# Tuning a minibinder against a Bacillus dihydrofolate reductase

The target is dihydrofolate reductase from an unclassified member of the Bacillus cereus group.

Target sequence: MRNWKAIVAMGENRVIGINNTLPWDIPEEKEWFRTKTSKQLLVLGRKTFESITFRNPESKYLVLSKSEKNSEHDSNVQFINSINKLDSINTSKEVWICGGEEIYRQTLTNCSELYLTTIKQSFDGDCYFPDYKEDFIFNEIIFENEHFIIEKYINKNGVNSVEFNS

Starting minibinder: MPSSSSSSAAEAAAKRLYRFLEEMGIEGAREIAQELFQQLQGSDDRAEERLRRLARFLYRHRRNGEDKSDIAEELRIILSQ

Predicted structure:
């Protein structure tokens, strides 16, 4: 297990996308993502990266692509061809796994924390978040309104050596 | 200390409860938090449900503010289920 953090927004049926887009438009949830991952290292698949409408210049983007074609000229964007390359990245930034489906499939069981937004409805979709309940246990509610809930989960195999002393 | 995931989540929850109770001035904050930690360390099939009820309690009271006498009773109900 790594010290990686996953972040995702999904429907109640675990849909995370349709036709390379989101089936919802919730500005408050988008702002949560931007704020939480601000100035950090974001790991995402090529299709997810290409769907981003705003790039934070203070963040770093590691884009997983089978093609090593390096057509991007922004200094804060780096392409990698394997998730194993992430272990060789030397950074003081937090490492955030941002999707899509294939990236979560490869990385989720190695994440120590999961930040999960659930939109309180189901959607038709072609991309899904993996079934996370075997590997993660609920920890806290970060935010809730009538439309969505943001929760934190901790990996069942993760050990945070936190002593409870009085 | 156990390395199981439910034990780790129980420790985090107990620490959040302890800090909350101290800030509210609730008598016996340490004892209440320790009781919660012990009850959540077991192989109880309802461990996640207890954690969720505690999380909703902490979220509600952090946001809304409430009478301190109701807080203690709600916690005892949560711990007794």
């Amino acid at each position: 297990m790594r010290n990686w953090k996953a972040i995702v927004a999904m429907g109640e049926n675990r849909v995370i996308g349709i036709n390379n887009t989101l089936p919802w438009d919730i500005p408050e949830e988008k702002e949560w993502f931007r704020t939480k991952t601000s100035k950090q290292l974001l790991v995402l698949g090529r299709k997810t990266f290409e769907s981003i409408t705003f790039r934070n210049p203070e963040s770093k983007y590691l884009v997983l692509s089978k093609s090593e074609k390096n057509s991007e000229h922004d200094s804060n964007v780096q392409f990698i061809n394997s998730i194993n390359k992430l272990d060789s990245i030397n950074t003081s930034k937090e490492v955030w796994i941002c999707g899509g489906e294939e990236i979560y499939r490869q990385t989720l069981t190695n994440c120590s924390e999961l930040y999960l937004t659930t939109i309180k409805q189901s959607f038709d979709g072609d991309c899904y978040f993996p079934d996370y309940k075997e590997d993660f246990i609920f920890n806290e509610i970060i935010f809730e309104n009538e439309h969505f809930i943001i929760e934190k989960y901790i990996n069942k195999n993760g050990v945070n050596s936190v002593e409870f002393n009085s | 200390m156990p390395s199981s995931s439910s034990s780790s989540a129980a420790e985090a929850a107990a620490k959040r409860l302890y800090r909350f109770l101290e800030e509210m001035g609730i008598e016996g904050a340490r004892e209440i938090a320790q009781e919660l930690f012990q009850q959540l360390q077991g192989s109880d099939d309802r461990a996640e449900e207890r954690l969720r009820r505690l999380a909703r309690f902490l979220y509600r009271h952090r946001r809304n503010g409430e009478d301190k006498s109701d807080i203690a009773e709600e916690l005892r109900i949560i711990l007794s289920q």

All structures and binding effects here are computer predictions, not measurements.

## Step 1: E11Y, R52Q, Y59Q

Problem: Suppose the binder carries E11Y in helix 1, with R52Q and Y59Q in helix 3. Does it become a poorer binder?

Solution: Yes, it is predicted to be poorer. Neither version has a reliable placement on the target, so contacts cannot explain the difference. The starting design remains the current lead.

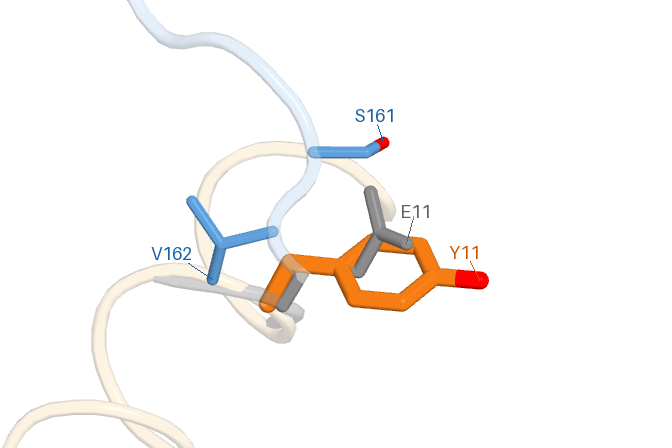
E11Y near target Ser161 and Val162, with the old binder overlaid on the new pose; close-ups show old side chains gray, new ones orange and target residues blue. Throughout, dashed lines are the polar contacts of just the one model drawn; the discussion ignores those that don't recur across predictions.

## Step 2: A9L, R30M, R52Y

Problem: Assuming a variant is built with A9L, R30M and R52Y, in helices 1, 2 and 3 respectively, does it beat the current lead?

Solution: Probably not; its predicted binding falls short. The larger nonpolar surface still yields no dependable pose to interpret, and the mutations are dropped.

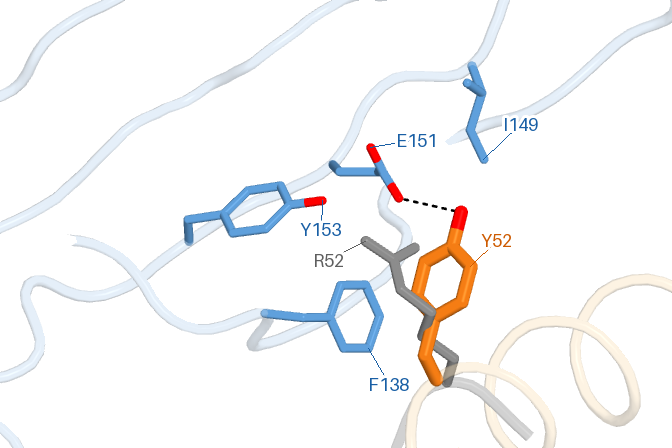
R52Y with target Phe138, Ile149, Glu151 and Tyr153.

## Step 3: S8I, R56L

Problem: Are S8I in helix 1 and R56L in helix 3 likely to make the binder stickier?

Solution: Yes, it is predicted to be far stickier. A credible pose emerges, with binder Ile8 against target Val159 and binder Leu56 against target Ile141 and Glu144. Replacing polar side chains with hydrocarbon plausibly helps shield the target's valine and isoleucine from water, though neither mutation is tested alone. Both enter the current lead.

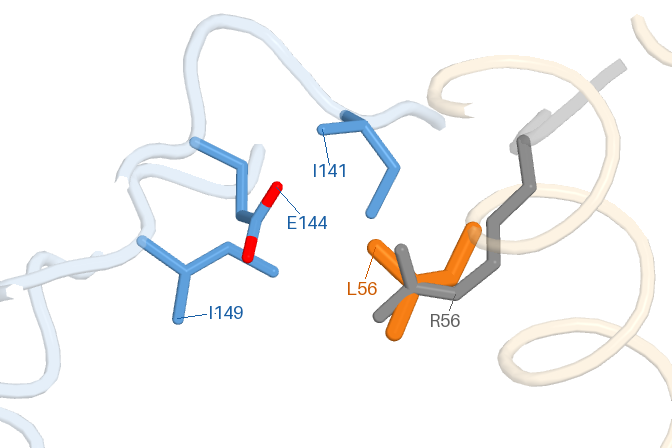
R56L with target Ile141, Glu144 and Ile149.

## Step 4: K15Y, R52Y

Problem: Suppose K15Y in helix 1 accompanies R52Y in helix 3. Does binding suffer?

Solution: Yes, heavily, according to the prediction. Binder Arg52 rests on target Phe138 and forms a salt bridge with Glu151. Tyrosine keeps Phe138, reaches Ile141 and hydrogen-bonds to Glu151, but offers no positive charge. Binder Arg63 also loses its salt bridge to target Glu144. These losses may outweigh new contacts, such as binder Tyr15 meeting target Val162 where lysine had no lasting partner. The current lead stays.

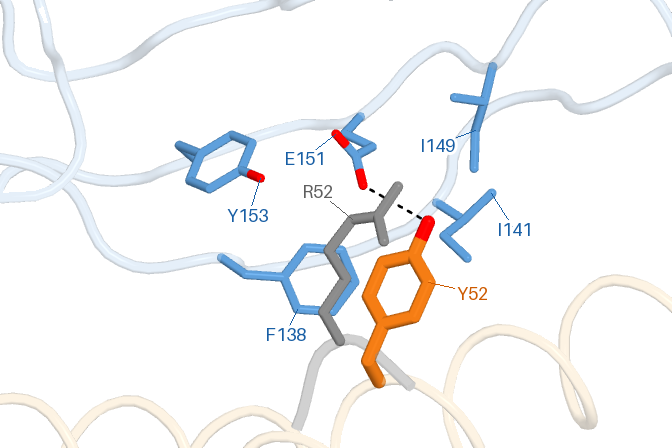
R52Y with target Phe138, Ile141 and Glu151.

## Step 5: S5K, A9L, L56T

Problem: Would a variant with S5K and A9L in helix 1 and L56T in helix 3 outdo the current lead?

Solution: Probably not; it is predicted to fall far short, and its placement becomes uncertain. In the current lead, which is kept, binder Ser5 and Ala9 touch target Asn157 and Lys156. Larger residues may crowd that spot, while the shorter, more polar Thr56 may cover target Ile141 poorly.

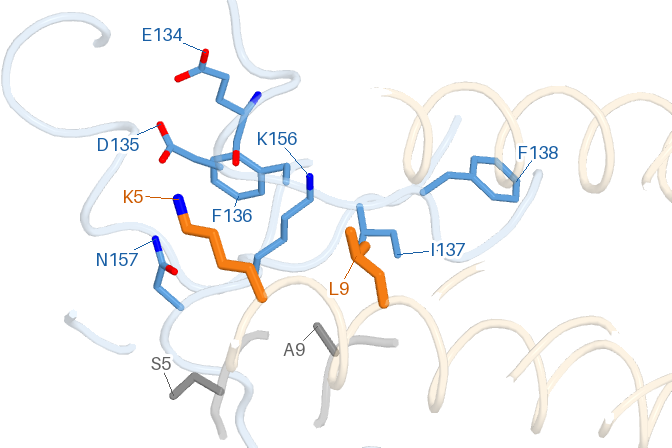
S5K and A9L near target Lys156 and Asn157, with the variant overlaid on the earlier pose.

## Step 6: A10F, K15F

Problem: Are A10F and K15F, both in helix 1, likely to strengthen binding?

Solution: No, predicted binding is much weaker. Binder Phe10 presses against target Ile137, which alanine only grazed, while position 15 still finds no regular partner. The binder shifts: its Ala9 trades target Lys156 for Ile137, and its Leu40 loses Ile137. Added bulk may be displacing a better fit, so neither mutation is kept.

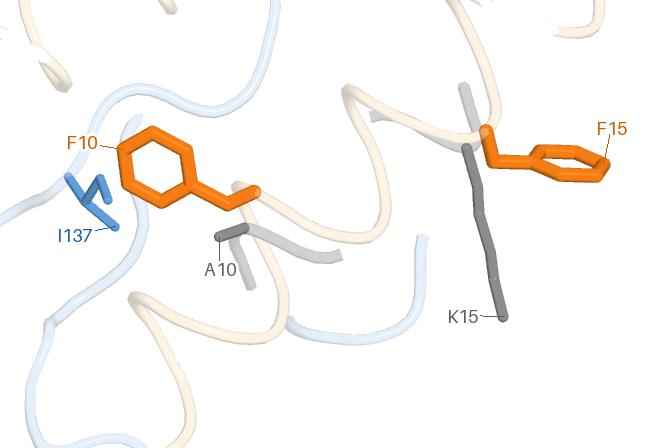
A10F and K15F with target Ile137, the old binder overlaid on the new pose.

## Step 7: K15R, R16I, E48L

Problem: Suppose helix 1 takes K15R and R16I, and helix 3 takes E48L. Is this a poorer binder?

Solution: Yes, a far poorer one in the model. Binder Arg16 and Glu48 form salt bridges with target Glu140 and Lys156, respectively, which uncharged replacements cannot do. Binder Ile16 touches target Phe164 instead, Leu48 stays on target Ile137, and Arg15 makes no lasting contact. Losing the charge pairs is a plausible cause. The current lead is unchanged.

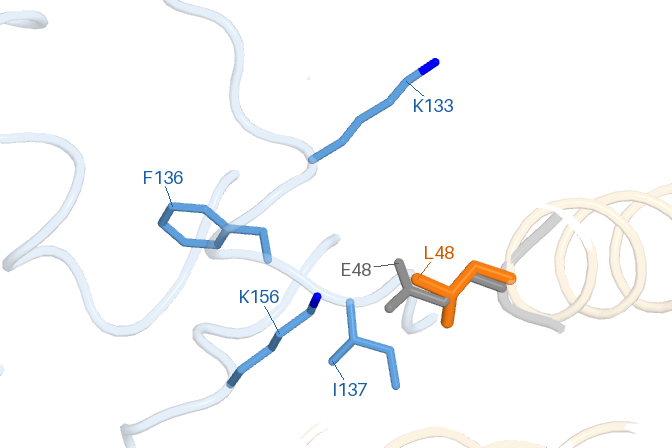
E48L with target Lys133, Phe136, Ile137 and Lys156.

## Step 8: A12Y, A14K, K15E

Problem: Assuming A12Y, A14K and K15E are built into helix 1, does the variant beat the current lead?

Solution: Most likely, yes; predicted binding improves. Binder Ala12 only brushes target Asn139 and Val162. Tyrosine nestles among target Ile137, Ile154, Val159 and Phe164, and hydrogen-bonds to Asn139 and the Phe138 backbone. A ring with a polar tip suits this mix of greasy side chains and hydrogen-bonding groups. Binder Glu15 also reaches target Phe164, while position 14 remains without a partner.

The pose shifts: binder Glu48 gains a hydrogen bond to the target's Phe138 backbone, and binder Arg16 gives up its salt bridge to target Glu140. Tyr12 looks like the main contributor, but it is not isolated. All three mutations join the current lead.

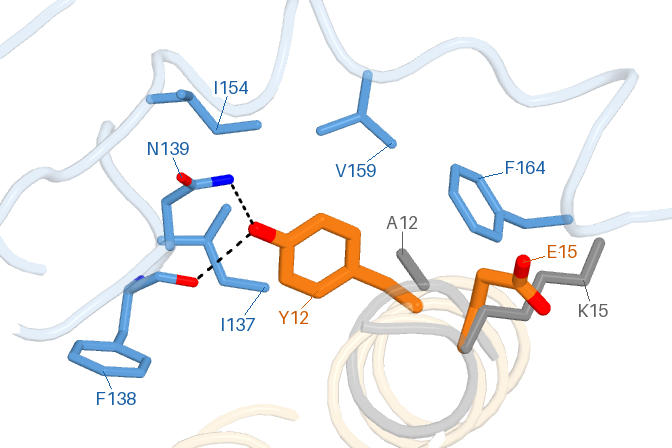
A12Y and K15E with target Ile137, Phe138, Asn139, Ile154, Val159 and Phe164, the old binder overlaid on the new pose.

## Step 9: I8N, L56M, R60Y

Problem: Are I8N in helix 1, plus L56M and R60Y in helix 3, likely to tighten the binder's grip?

Solution: No, the predicted grip is far looser. Binder Leu56 leans on target Glu144, and binder Arg60 forms a salt bridge with it, despite lying near the target's positive Lys120. In the shifted pose, their replacements meet target Trp32 instead, and binder Arg63 loses its Glu144 bridge too. Binder position 8 gives up light contact with target Val159 and Ser161. Leaving Glu144 probably matters, and the current lead stands.

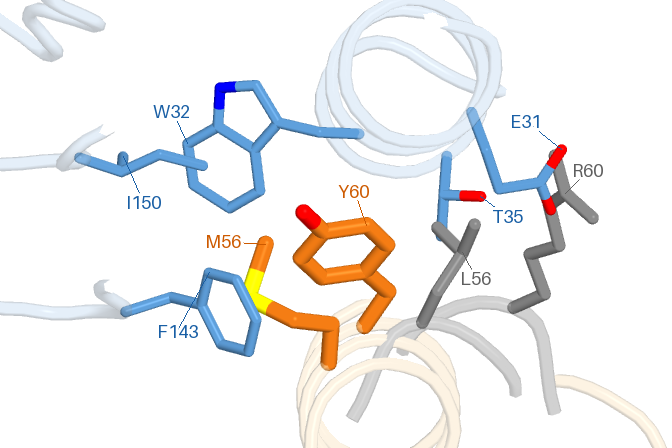
L56M and R60Y near target Trp32 and Phe143, with the old binder overlaid on the new pose.

## Step 10: E11I, R16H, L56I

Problem: Suppose E11I and R16H in helix 1 come with L56I in helix 3. Does binding weaken?

Solution: Yes, it is predicted to weaken greatly, leaving no trustworthy pose. In the current lead, binder Glu11 touches target Phe164, and binder Arg16 hydrogen-bonds to the target's Asn139 backbone. Histidine may lack the reach, and isoleucine, branching nearer the backbone, may not fit like Leu56. All three are discarded.

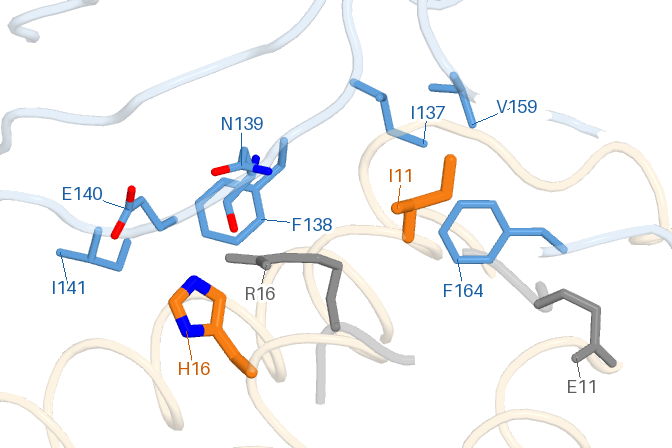
E11I and R16H near target Asn139 and Phe164, with the variant overlaid on the earlier pose.

## Step 11: Y12R, L56R

Problem: Would a variant with Y12R in helix 1 and L56R in helix 3 surpass the current lead?

Solution: Probably not; it trails far behind in predicted binding and has no settled placement. Binder Arg56 might seem a match for target Glu144, but the starting design also has that arginine and is likewise unplaced. Binder Arg12 swaps the ring for a charge, probably ill suited to target Ile137, Ile154 and Val159. The current lead is retained.

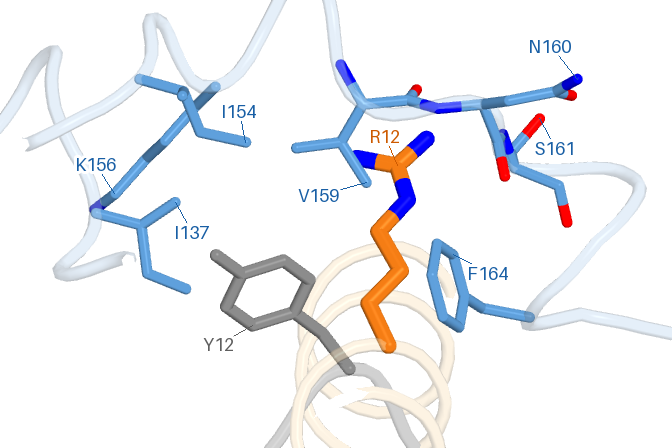
Y12R near target Ile137, Ile154, Val159 and Phe164, with the variant overlaid on the earlier pose.

## Step 12: L51F, K68L

Problem: Are L51F in helix 3 and K68L in a loop likely to make the binder stickier?

Solution: No, it is expected to be much less sticky. Binder position 51 touches target Phe138 either way, and position 68 has no consistent partner in either version. However, the pose moves, and binder Tyr12 loses its hydrogen bond to the target's Phe138 backbone. The larger ring may disturb the fit. Neither mutation is adopted.

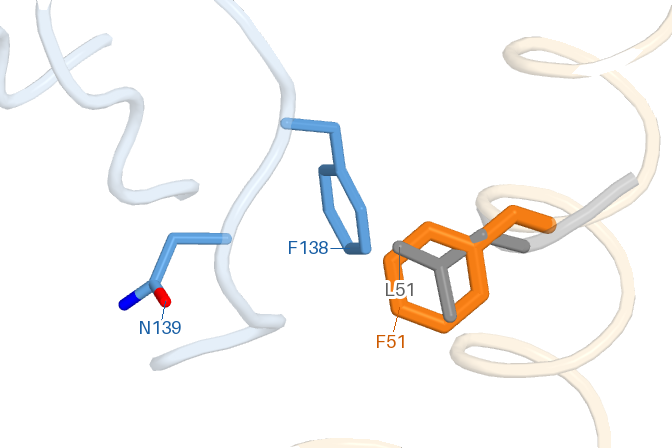
L51F with target Phe138 and Asn139.

## Step 13: Y12R, R16S, G42A

Problem: Suppose the binder has Y12R and R16S in helix 1 and G42A in a loop. Is it a poorer binder?

Solution: Yes, it is computed to be far poorer. The packing and hydrogen bonds of binder Tyr12 and Arg16 around target Asn139 disappear. Their replacements merely skim target Ser161 and Phe164, respectively, while binder position 42 stays uninvolved. The binder repositions, bringing its Leu17, Leu54 and Leu58 onto target Phe164, apparently without making up the loss. The current lead holds.

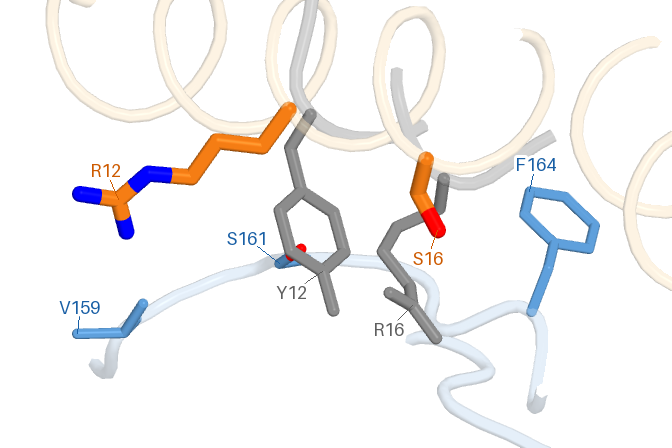
Y12R and R16S with target Val159, Ser161 and Phe164, the old binder overlaid on the new pose.

## Step 14: F20W, L56M, R63I

Problem: Assuming F20W in helix 1 is combined with L56M and R63I in helix 3, does the variant beat the current lead?

Solution: Probably not; predicted binding drops sharply, and the pose becomes unreliable. Binder Arg63 holds target Glu144 through a salt bridge and a backbone hydrogen bond, which isoleucine's side chain cannot supply. Methionine may fit Glu144 less well than binder Leu56, and tryptophan may be too large where binder Phe20 meets target Glu140. The mutations are set aside.

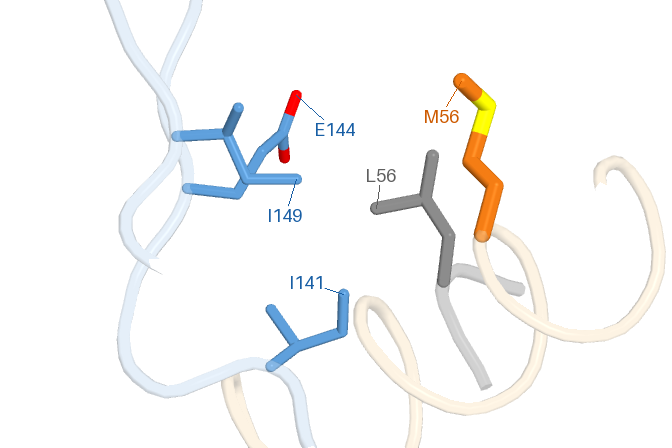
L56M near target Ile141, Glu144 and Ile149, with the variant overlaid on the earlier pose.

## Step 15: A13M, R19K

Problem: Are A13M and R19K, both in helix 1, likely to improve binding?

Solution: No, predicted binding is weaker. Binder Met13 reaches target Ile137 where alanine had no stable contact, and position 19 lacks a partner before and after. The contacts do not explain the decline, and the current lead is kept.

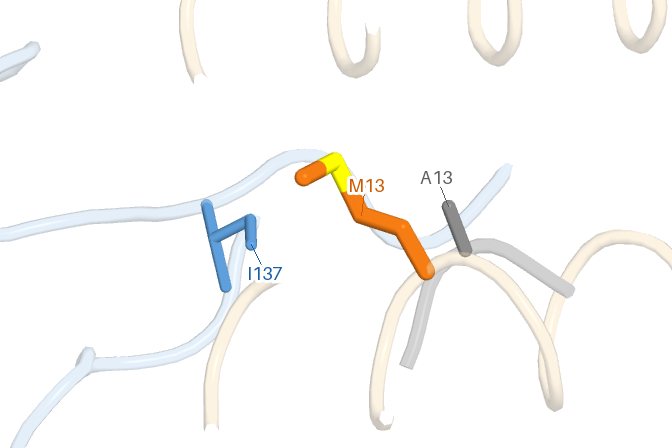
A13M with target Ile137.

## The best design

The best design comes from step 8 and carries S8I, A12Y, A14K, K15E and R56L. It has a confidently modelled interface and far better predicted binding than the start.

Final sequence: MPSSSSSIAAEYAKERLYRFLEEMGIEGAREIAQELFQQLQGSDDRAEERLRRLALFLYRHRRNGEDKSDIAEELRIILSQ

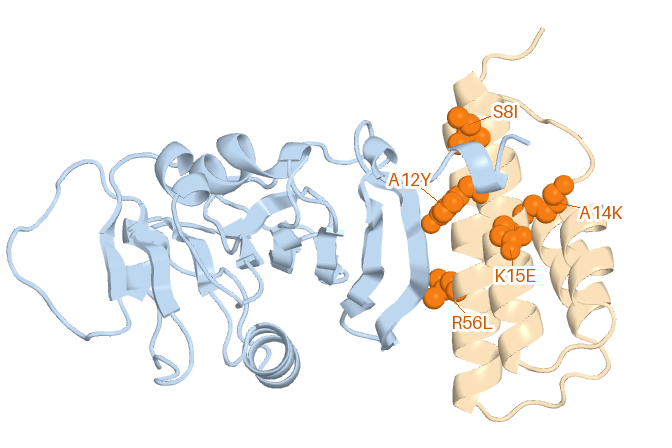
The whole final complex, with the target pale blue, the binder pale orange and side chains that differ from the start as orange spheres.

## What this target wants

The predictions favor binder helices 1 and 3 lying against the target's strands around Ile137 to Glu144. Because mutations come in groups, individual preferences are inferred.

In helix 1, they favor tyrosine at position 12, which combines packing near target Ile137, Ile154, Val159 and Phe164 with hydrogen bonding. Binder Arg16 reaches the target's Asn139 backbone, binder Glu11 and Glu15 flank target Phe164, and binder Phe20 covers target Glu140.

In helix 3, they favor Glu48, Leu51, Arg52 and Ala55 around target Phe138, with the arginine also pairing with target Glu151. Target Glu144 is met by the binder's nonpolar Leu56, aromatic Tyr59 and positive Arg60 and Arg63, and the tyrosine also covers target Ile141 and Phe143.

The predictions disfavor variants that replace binder Tyr12 or Leu56, remove the charges at 16, 48, 52, 60 or 63, or add bulk at 9, 10, 13 or 51. An extra hydrophobic contact alone is no guarantee of better predicted binding.